# Changing a minibinder against a Nocardia acetyltransferase

The binder covered a broad surface on its target, a GNAT family N-acetyltransferase from Nocardia: several strands and an adjoining, largely nonpolar patch of helices, bordered by charged residues. The 65-residue minibinder met this surface with a strand, a connecting loop and two helices. All structures and binding outcomes here were estimated by computation, and none was measured.

Target sequence: MARHHLLDIHEARLLSTGLSPRFAAALRQGLRAPVSIPTVVAARTMALVALVDGFRVGGLAAGPSMLLCARLSDAGLTAVLHAALSTVELHGLAVDELWQRRGIGSTLLRRAVQICGESDVQVIHGHIDTTKPMQKRFADHNRWQVSEPGTPLDLHPRTDLRAVVAPRAHCESLCHLTIGDRS

Starting binder sequence: KKRWFFFFFFFDHKEDFEIIKKVAKKLKKKARKSKGKKSSEYIELLLFFLFFFEIFKKLFDWFFS

Folding the sequences together gives this model.
């Protein structure tokens, strides 16, 4: 067993619990809800830092998918907010070069997944560069689903969204983890 | 100066930032050309992307600090 209790995961910003489940459900059903834009963004933005003896050895940043929200902008504000509430994109995950191979990356990822589960996020997803094989190995190790390069991620079977996340290039693979029951 | 190993995909920040700027410009034009509720909705969308852009930049700066 790794000595993970020497590792502190500090959150610089957590998914907010200030969004009423009633309002979140209304937005997912396509109904306008009285929510503030800062509240929705804050509810789905996280920054985690891994500390060993007070020193930063790793970090994770996640939040709404900027490109998905941009693509849905023509569908209107409610669609954008629905997407921002239902999905979280892993924007970055890095570990200090000197602290590799000690489970820090997986610990950060597990915490992010846990936070998403507590916040009624339906999918967490990321973009893997297939020219860097360690990224796919890391996703596989953490039991994320990794799509073939260039294959879009269909969000409908996994969320209430009728939308697709597209890879940025043919050499990019999407990976994801479905969080909880979509019912 | 710390060296980070990136275990996961990180923003193609330059491209993503440019896409958001283009969306903001488009929404600004639509808001000016529209009236009433449509204009108000485009303004709210613009505020969403401007606020999101600011938060995203802060996350990026924090991540690489």
């Amino acid at each position: 067993m790794a000595r993970h209790h020497l590792l502190d995961i500090h959150e610089a910003r957590l998914l907010s619990t200030g969004l009423s489940p009633r309002f979140a459900a209304a937005l997912r059903q396509g109904l306008r809800a009285p929510v503030s834009i800062p509240t929705v963004v804050a509810a789905r933005t996280m920054a985690l830092v891994a500390l060993v003896d007070g020193f930063r050895v790793g970090g994770l940043a996640a939040g709404p998918s900027m490109l998905l929200c941009a693509r849905l902008s023509d569908a209107g504000l409610t669609a954008v907010l629905h997407a921002a509430l239902s999905t979280v994109e892993l924007h970055g995950l890095a570990v200090d070069e000197l602290w590799q191979r000690r489970g820090i990356g997986s610990t950060l990822l597990r915490r992010a997944v846990q936070i998403c589960g507590e916040s009624d996020v339906q999918v967490i997803h990321g973009h893997i560069d297939t020219t860097k094989p360690m990224q796919k190995r890391f996703a596989d190790h953490n039991r994320w689903q990794v799509s073939e390069p260039g294959t879009p991620l269909d969000l409908h079977p996994r969320t209430d969204l009728r939308a697709v996340v597209a890879p940025r290039a043919h050499c990019e693979s999407l990976c994801h983890l479905t969080i909880g029951d979509r019912s | 100066k710390k060296r980070w190993f990136f275990f996961f995909f990180f923003f193609d920040h330059k491209e993503d930032f440019e896409i958001i700027k283009k969306v903001a410009k488009k929404l600004k034009k639509k808001a000016r050309k529209s009236k009433g509720k449509k204009s108000s909705e485009y303004i709210e969308l613009l505020l969403f992307f401007l606020f999101f852009f600011e938060i995203f930049k802060k996350l990026f700066d924090w991540f690489f600090s």

The starting design served as the first running best, and each variant was built from the running best of the moment.

## The second helix and the loop after the strand

The first variant, p.Glu44Lys, reversed a charge in the binder's second helix, where Glu44 formed a salt bridge with target Arg32 and rested against Leu77. Against the running best, predicted binding was equivalent, and the change was not kept. Lysine lost the bridge but touched target Ile37 as well as Leu77, suggesting that the ion pair was dispensable.

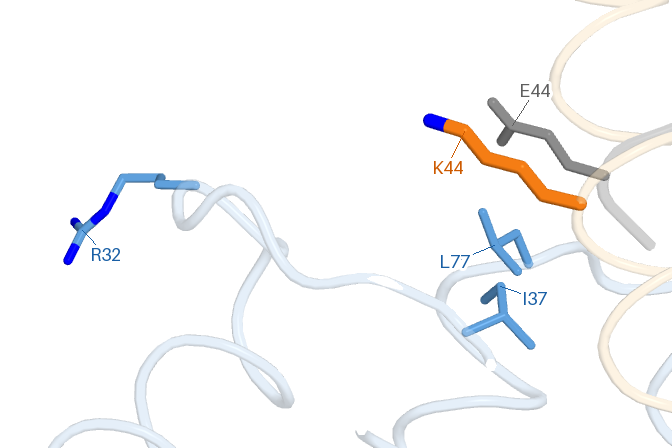
The p.Glu44Lys change, with the old side chain in gray, the new one in orange, and target Arg32, Ile37 and Leu77 in blue. Throughout, dashed lines are the polar contacts of just the one model drawn; the text follows the consensus of the predictions, so the two can differ.

In the binder's loop, p.Phe11Met replaced a ring that only grazed target His91 and Gly92. Once methionine was introduced, the modelled interaction persisted at about the same strength, and Phe11 stayed. Methionine found no lasting partner, so probably neither side chain contributed much.

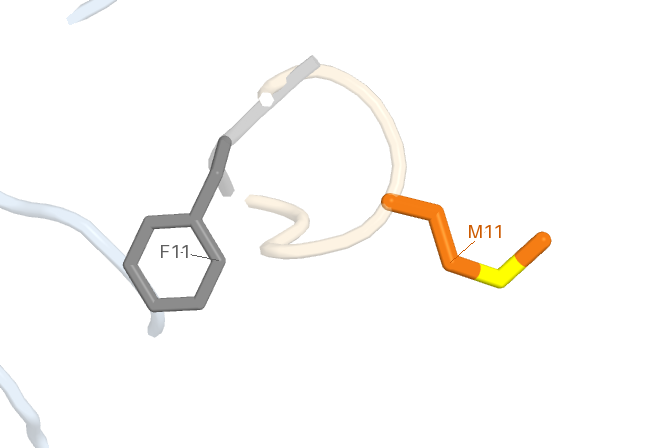
The p.Phe11Met change, with the old binder laid onto the new pose and no target residue near enough to draw.

Next door, p.Phe10Tyr added a hydroxyl to another ring that brushed target His91 and Gly92. The resulting design was predicted to bind about as tightly as the running best, which remained in place. Tyrosine made no stable target contact, so its hydroxyl apparently offered nothing useful.

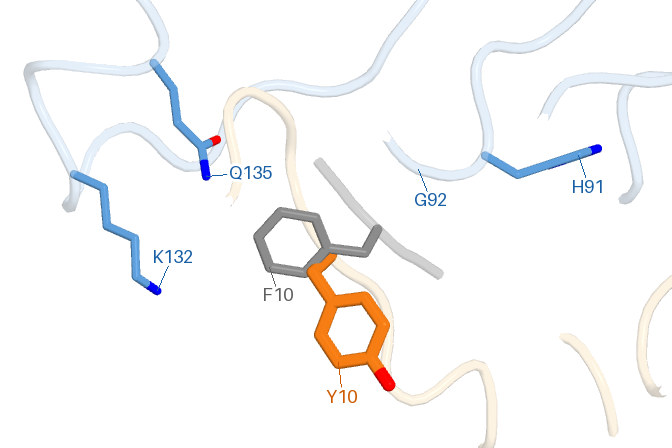
The p.Phe10Tyr change near target His91, Gly92, Lys132 and Gln135.

Back in the second helix, p.Glu41Tyr replaced a glutamate that had no consistent contact with the target. The prediction was reduced binding, and the variant was dropped. Tyrosine lay against target Gly76 and Leu77 and hydrogen-bonded to the latter's backbone, while binder Leu45 lost contact with Gly76. A bulky ring here may have disturbed how the helix sat, despite its new contacts.

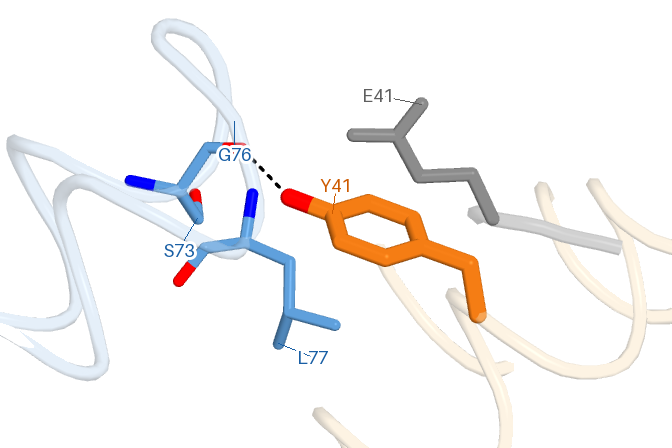
The p.Glu41Tyr change beside target Ser73, Gly76 and Leu77.

## Where the loop meets the first helix

The change p.Asp12Glu lengthened an acidic binder side chain that sat close to the similarly charged target Glu172. Compared with the running best, predicted binding was better, and this variant took its place. Glu12 had no steady partner, but the close approach of negative charges was gone. Relief of that repulsion was a plausible cause, perhaps helped by new contacts from binder Leu45 to target Ser73 and binder Ile55 to target Thr45.

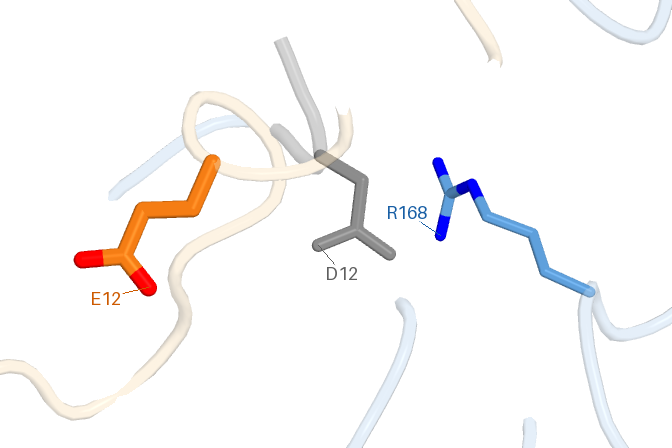
The p.Asp12Glu change with target Arg168.

With Glu12 carried forward, p.Asp16Arg reversed the charge of a first-helix residue that was salt-bridged to target Arg168. Once arginine was introduced, the computed interaction weakened, so Asp16 stayed. Arginine paired with target Glu89 and leaned on His127 instead. The new bridge apparently did not repay the old one, possibly because a positive charge was unwelcome near target Arg168.

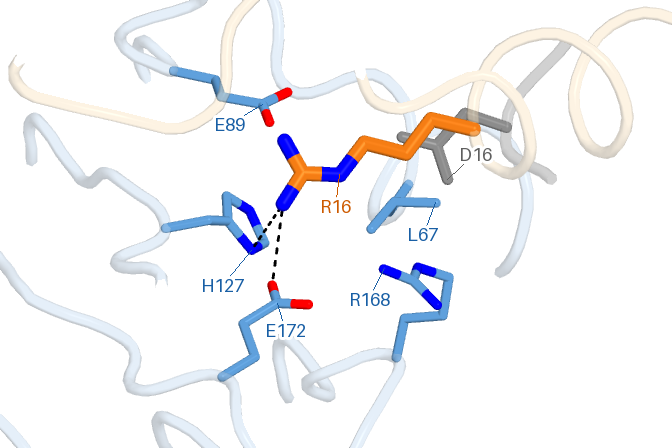
The p.Asp16Arg change among target Leu67, Glu89, His127, Arg168 and Glu172.

The loop variant p.Phe9Leu removed a ring that, in the running best, only skimmed target His91 and Gln135. It was predicted to be a far looser binder and was discarded. Yet leucine formed a backbone hydrogen bond with target His127 and nestled against that residue, Ile128, Asp129 and Glu172. Although binder Leu45 and Ile55 lost some packing, the contacts did not explain so large a drop.

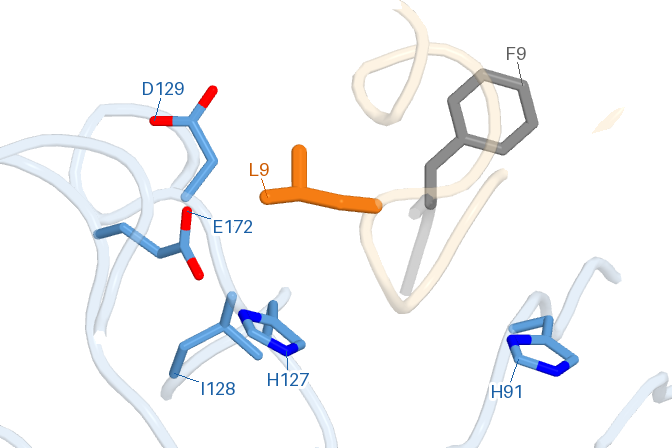
The p.Phe9Leu change with target His91, His127, Ile128, Asp129 and Glu172.

## Along the second helix

With p.Phe51Ser, a small polar residue replaced a ring that lay on target Pro38 and Val41. The prediction was enhanced binding, and the variant became the running best. Serine scarcely reached those residues. Elsewhere, binder Lys2 gained a salt bridge to target Asp96 and a hydrogen bond to the Arg56 backbone, and binder His13 met target Met66. Removing the ring may have let the whole binder settle differently.

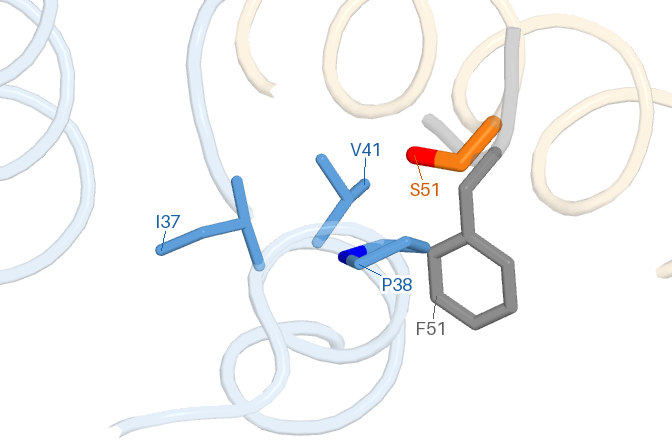
The p.Phe51Ser change beside target Ile37, Pro38 and Val41.

On the design carrying Glu12 and Ser51, p.Glu41Trp replaced a glutamate in marginal contact with target Arg32. Against the running best, predicted binding was far worse, and the change was rejected. Tryptophan found no stable contact, and binder His13 lost its hydrogen bond to target Glu89. Together with the tyrosine result, this suggested that the position suited an acidic side chain better than a large ring, although local contacts left the size of the loss unexplained.

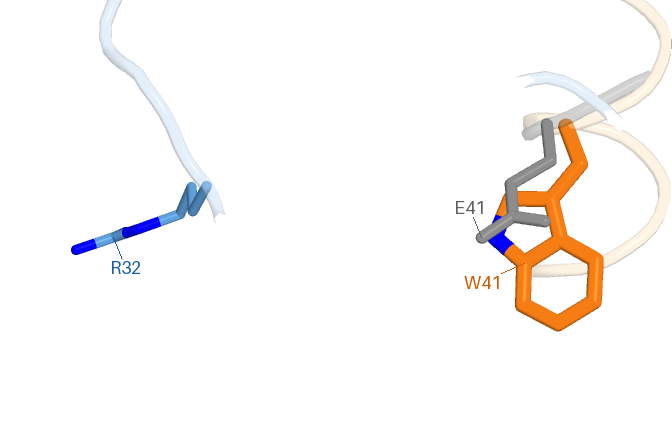
The p.Glu41Trp change with target Arg32.

Farther along, p.Lys58Asp shortened and reversed the charge of a side chain resting on target Leu14. With aspartate in place, the predicted interaction was essentially unaltered, and Lys58 was retained. Aspartate only brushed target Arg13, so the original contact was probably a minor one.

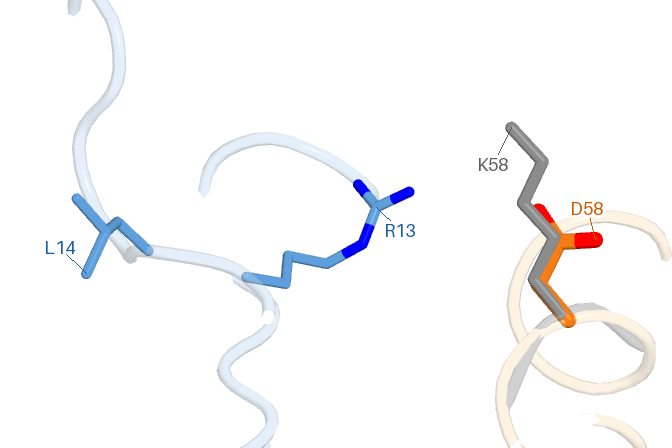
The p.Lys58Asp change near target Arg13 and Leu14.

The variant p.Phe56Val shrank a side chain that pressed against target Met66 and His91. The resulting binder was computed to be looser than the running best and was set aside. Valine held neither contact, and binder His13 also lost its hold on target Met66, Glu89 and His91. The ring likely both covered this patch and supported the neighboring histidine.

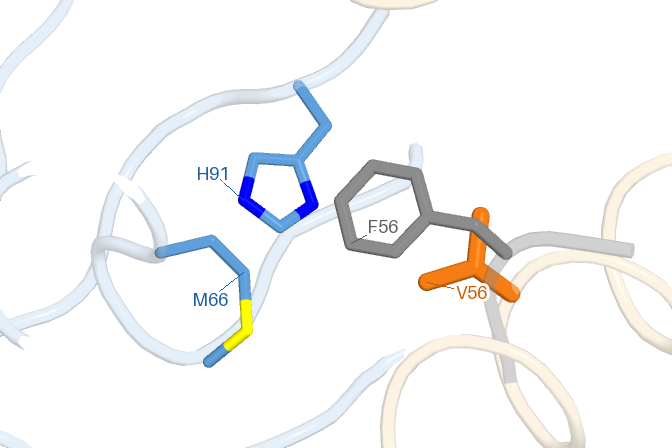
The p.Phe56Val change with target Met66 and His91.

## The amino terminus and both ends of the second helix

At the binder's tip, p.Lys1Ser replaced a lysine with no lasting target partner. The prediction showed no real effect on binding, and the running best stood. Serine was equally unengaged, as might be expected of an exposed chain end.

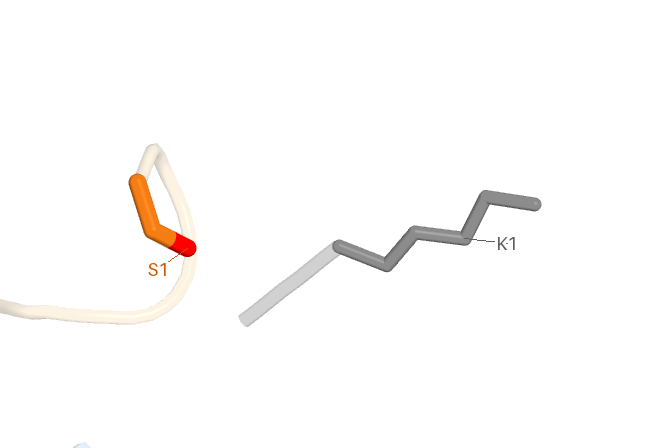
The p.Lys1Ser change, with the old binder overlaid on the new pose and no target residue close enough to show.

The change p.Glu44Gln neutralized a glutamate that by now leaned on target Ile37. Relative to the running best, modelled binding was equivalent, and Glu44 stayed. Glutamine kept the same contact. As with lysine earlier, charge seemed to matter little here.

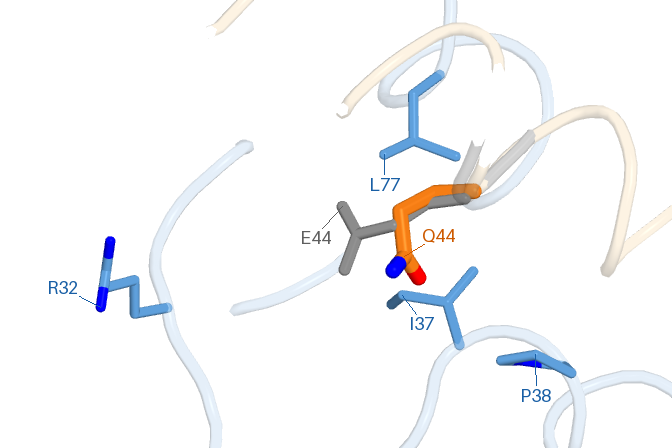
The p.Glu44Gln change among target Arg32, Ile37, Pro38 and Leu77.

At the helix's far end, p.Trp62Ala removed a ring spread over target Ala47, Leu48, Val49, Gly59 and Leu60, from a residue whose backbone hydrogen-bonded to target Arg56. Once alanine was introduced, the predicted interaction remained about as strong, and the change was not adopted. Only the backbone bond survived locally, but binder Phe9 gained contacts with target Leu90, Ile128 and Phe138, which may have compensated.

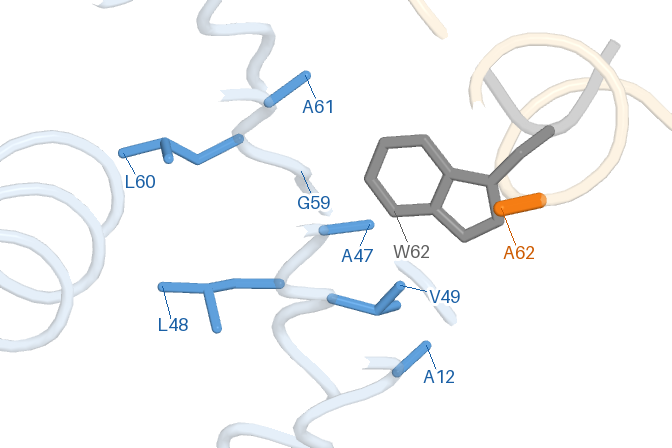
The p.Trp62Ala change with target residues including Ala47, Leu48, Val49, Gly59 and Leu60.

In the binder's strand, p.Trp4Val replaced a ring lying across target Arg56 to Gly58 and Ala94 to Asp96. This variant was predicted to bind about as tightly as the running best, which was kept. Valine merely grazed target Asp96, and binder Arg3 and Phe5 lost backbone hydrogen bonds to the target. New packing by binder Phe9 and Phe63 possibly offset these losses.

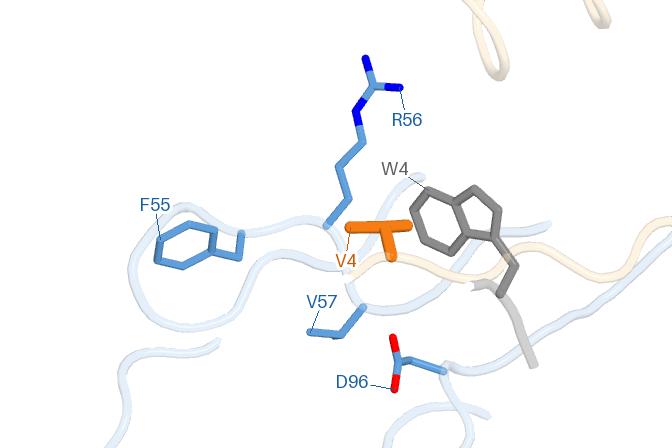
The p.Trp4Val change near target Phe55, Arg56, Val57 and Asp96, with the old binder laid onto the new pose.

The change p.Lys2Arg preserved the charge of a residue that bridged to target Asp96 and hydrogen-bonded to the Arg56 backbone. The prediction was essentially unchanged binding, so Lys2 remained. Arginine kept the hydrogen bond without the salt bridge, suggesting that this ion pair was not decisive.

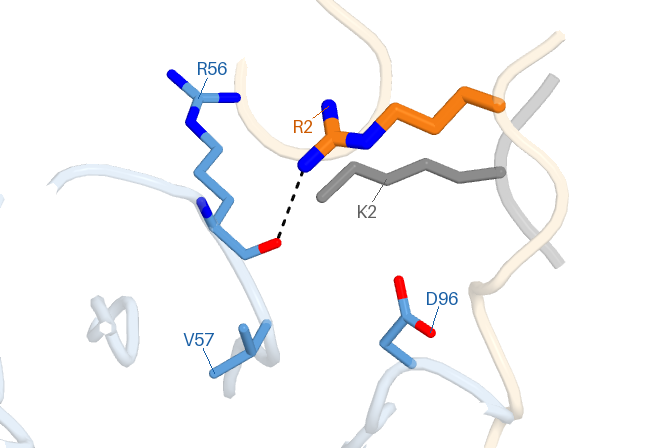
The p.Lys2Arg change beside target Arg56, Val57 and Asp96.

## The whole interface

The overall best design carried p.Asp12Glu/p.Phe51Ser. It was predicted to bind far better than the starting design, with a confidently modelled interface.

Final binder sequence: KKRWFFFFFFFEHKEDFEIIKKVAKKLKKKARKSKGKKSSEYIELLLFFLSFFEIFKKLFDWFFS

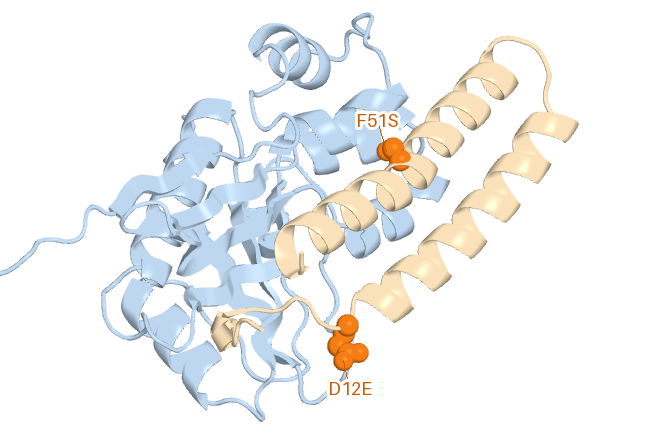
The final complex, with the target in pale blue, the binder in pale orange and the side chains of p.Asp12Glu/p.Phe51Ser as orange spheres.

In this model, binder Arg3, Phe5, Phe7 and Phe8 paired through their backbones with target Glu97, Val95 and Leu93. Binder Leu45, Phe48, Phe49, Phe52 and Ile55 supplied nonpolar packing against the target's helices, and binder Phe63 lay on its strands. These positions appeared to carry much of the interface, though none was varied.

Among the binder positions tested, the predictions favored phenylalanine at 56 against target Met66 and His91, phenylalanine over leucine at 9, and aspartate at 16 facing target Arg168. They also favored glutamate over aspartate at 12, and a small serine over phenylalanine at 51. Positions 1, 2, 4, 10, 11, 44, 58 and 62 tolerated the single changes tried. The predictions argued against large aromatics at 41, arginine at 16, smaller aliphatic residues at 9 or 56, and probably an acid held close to target Glu172.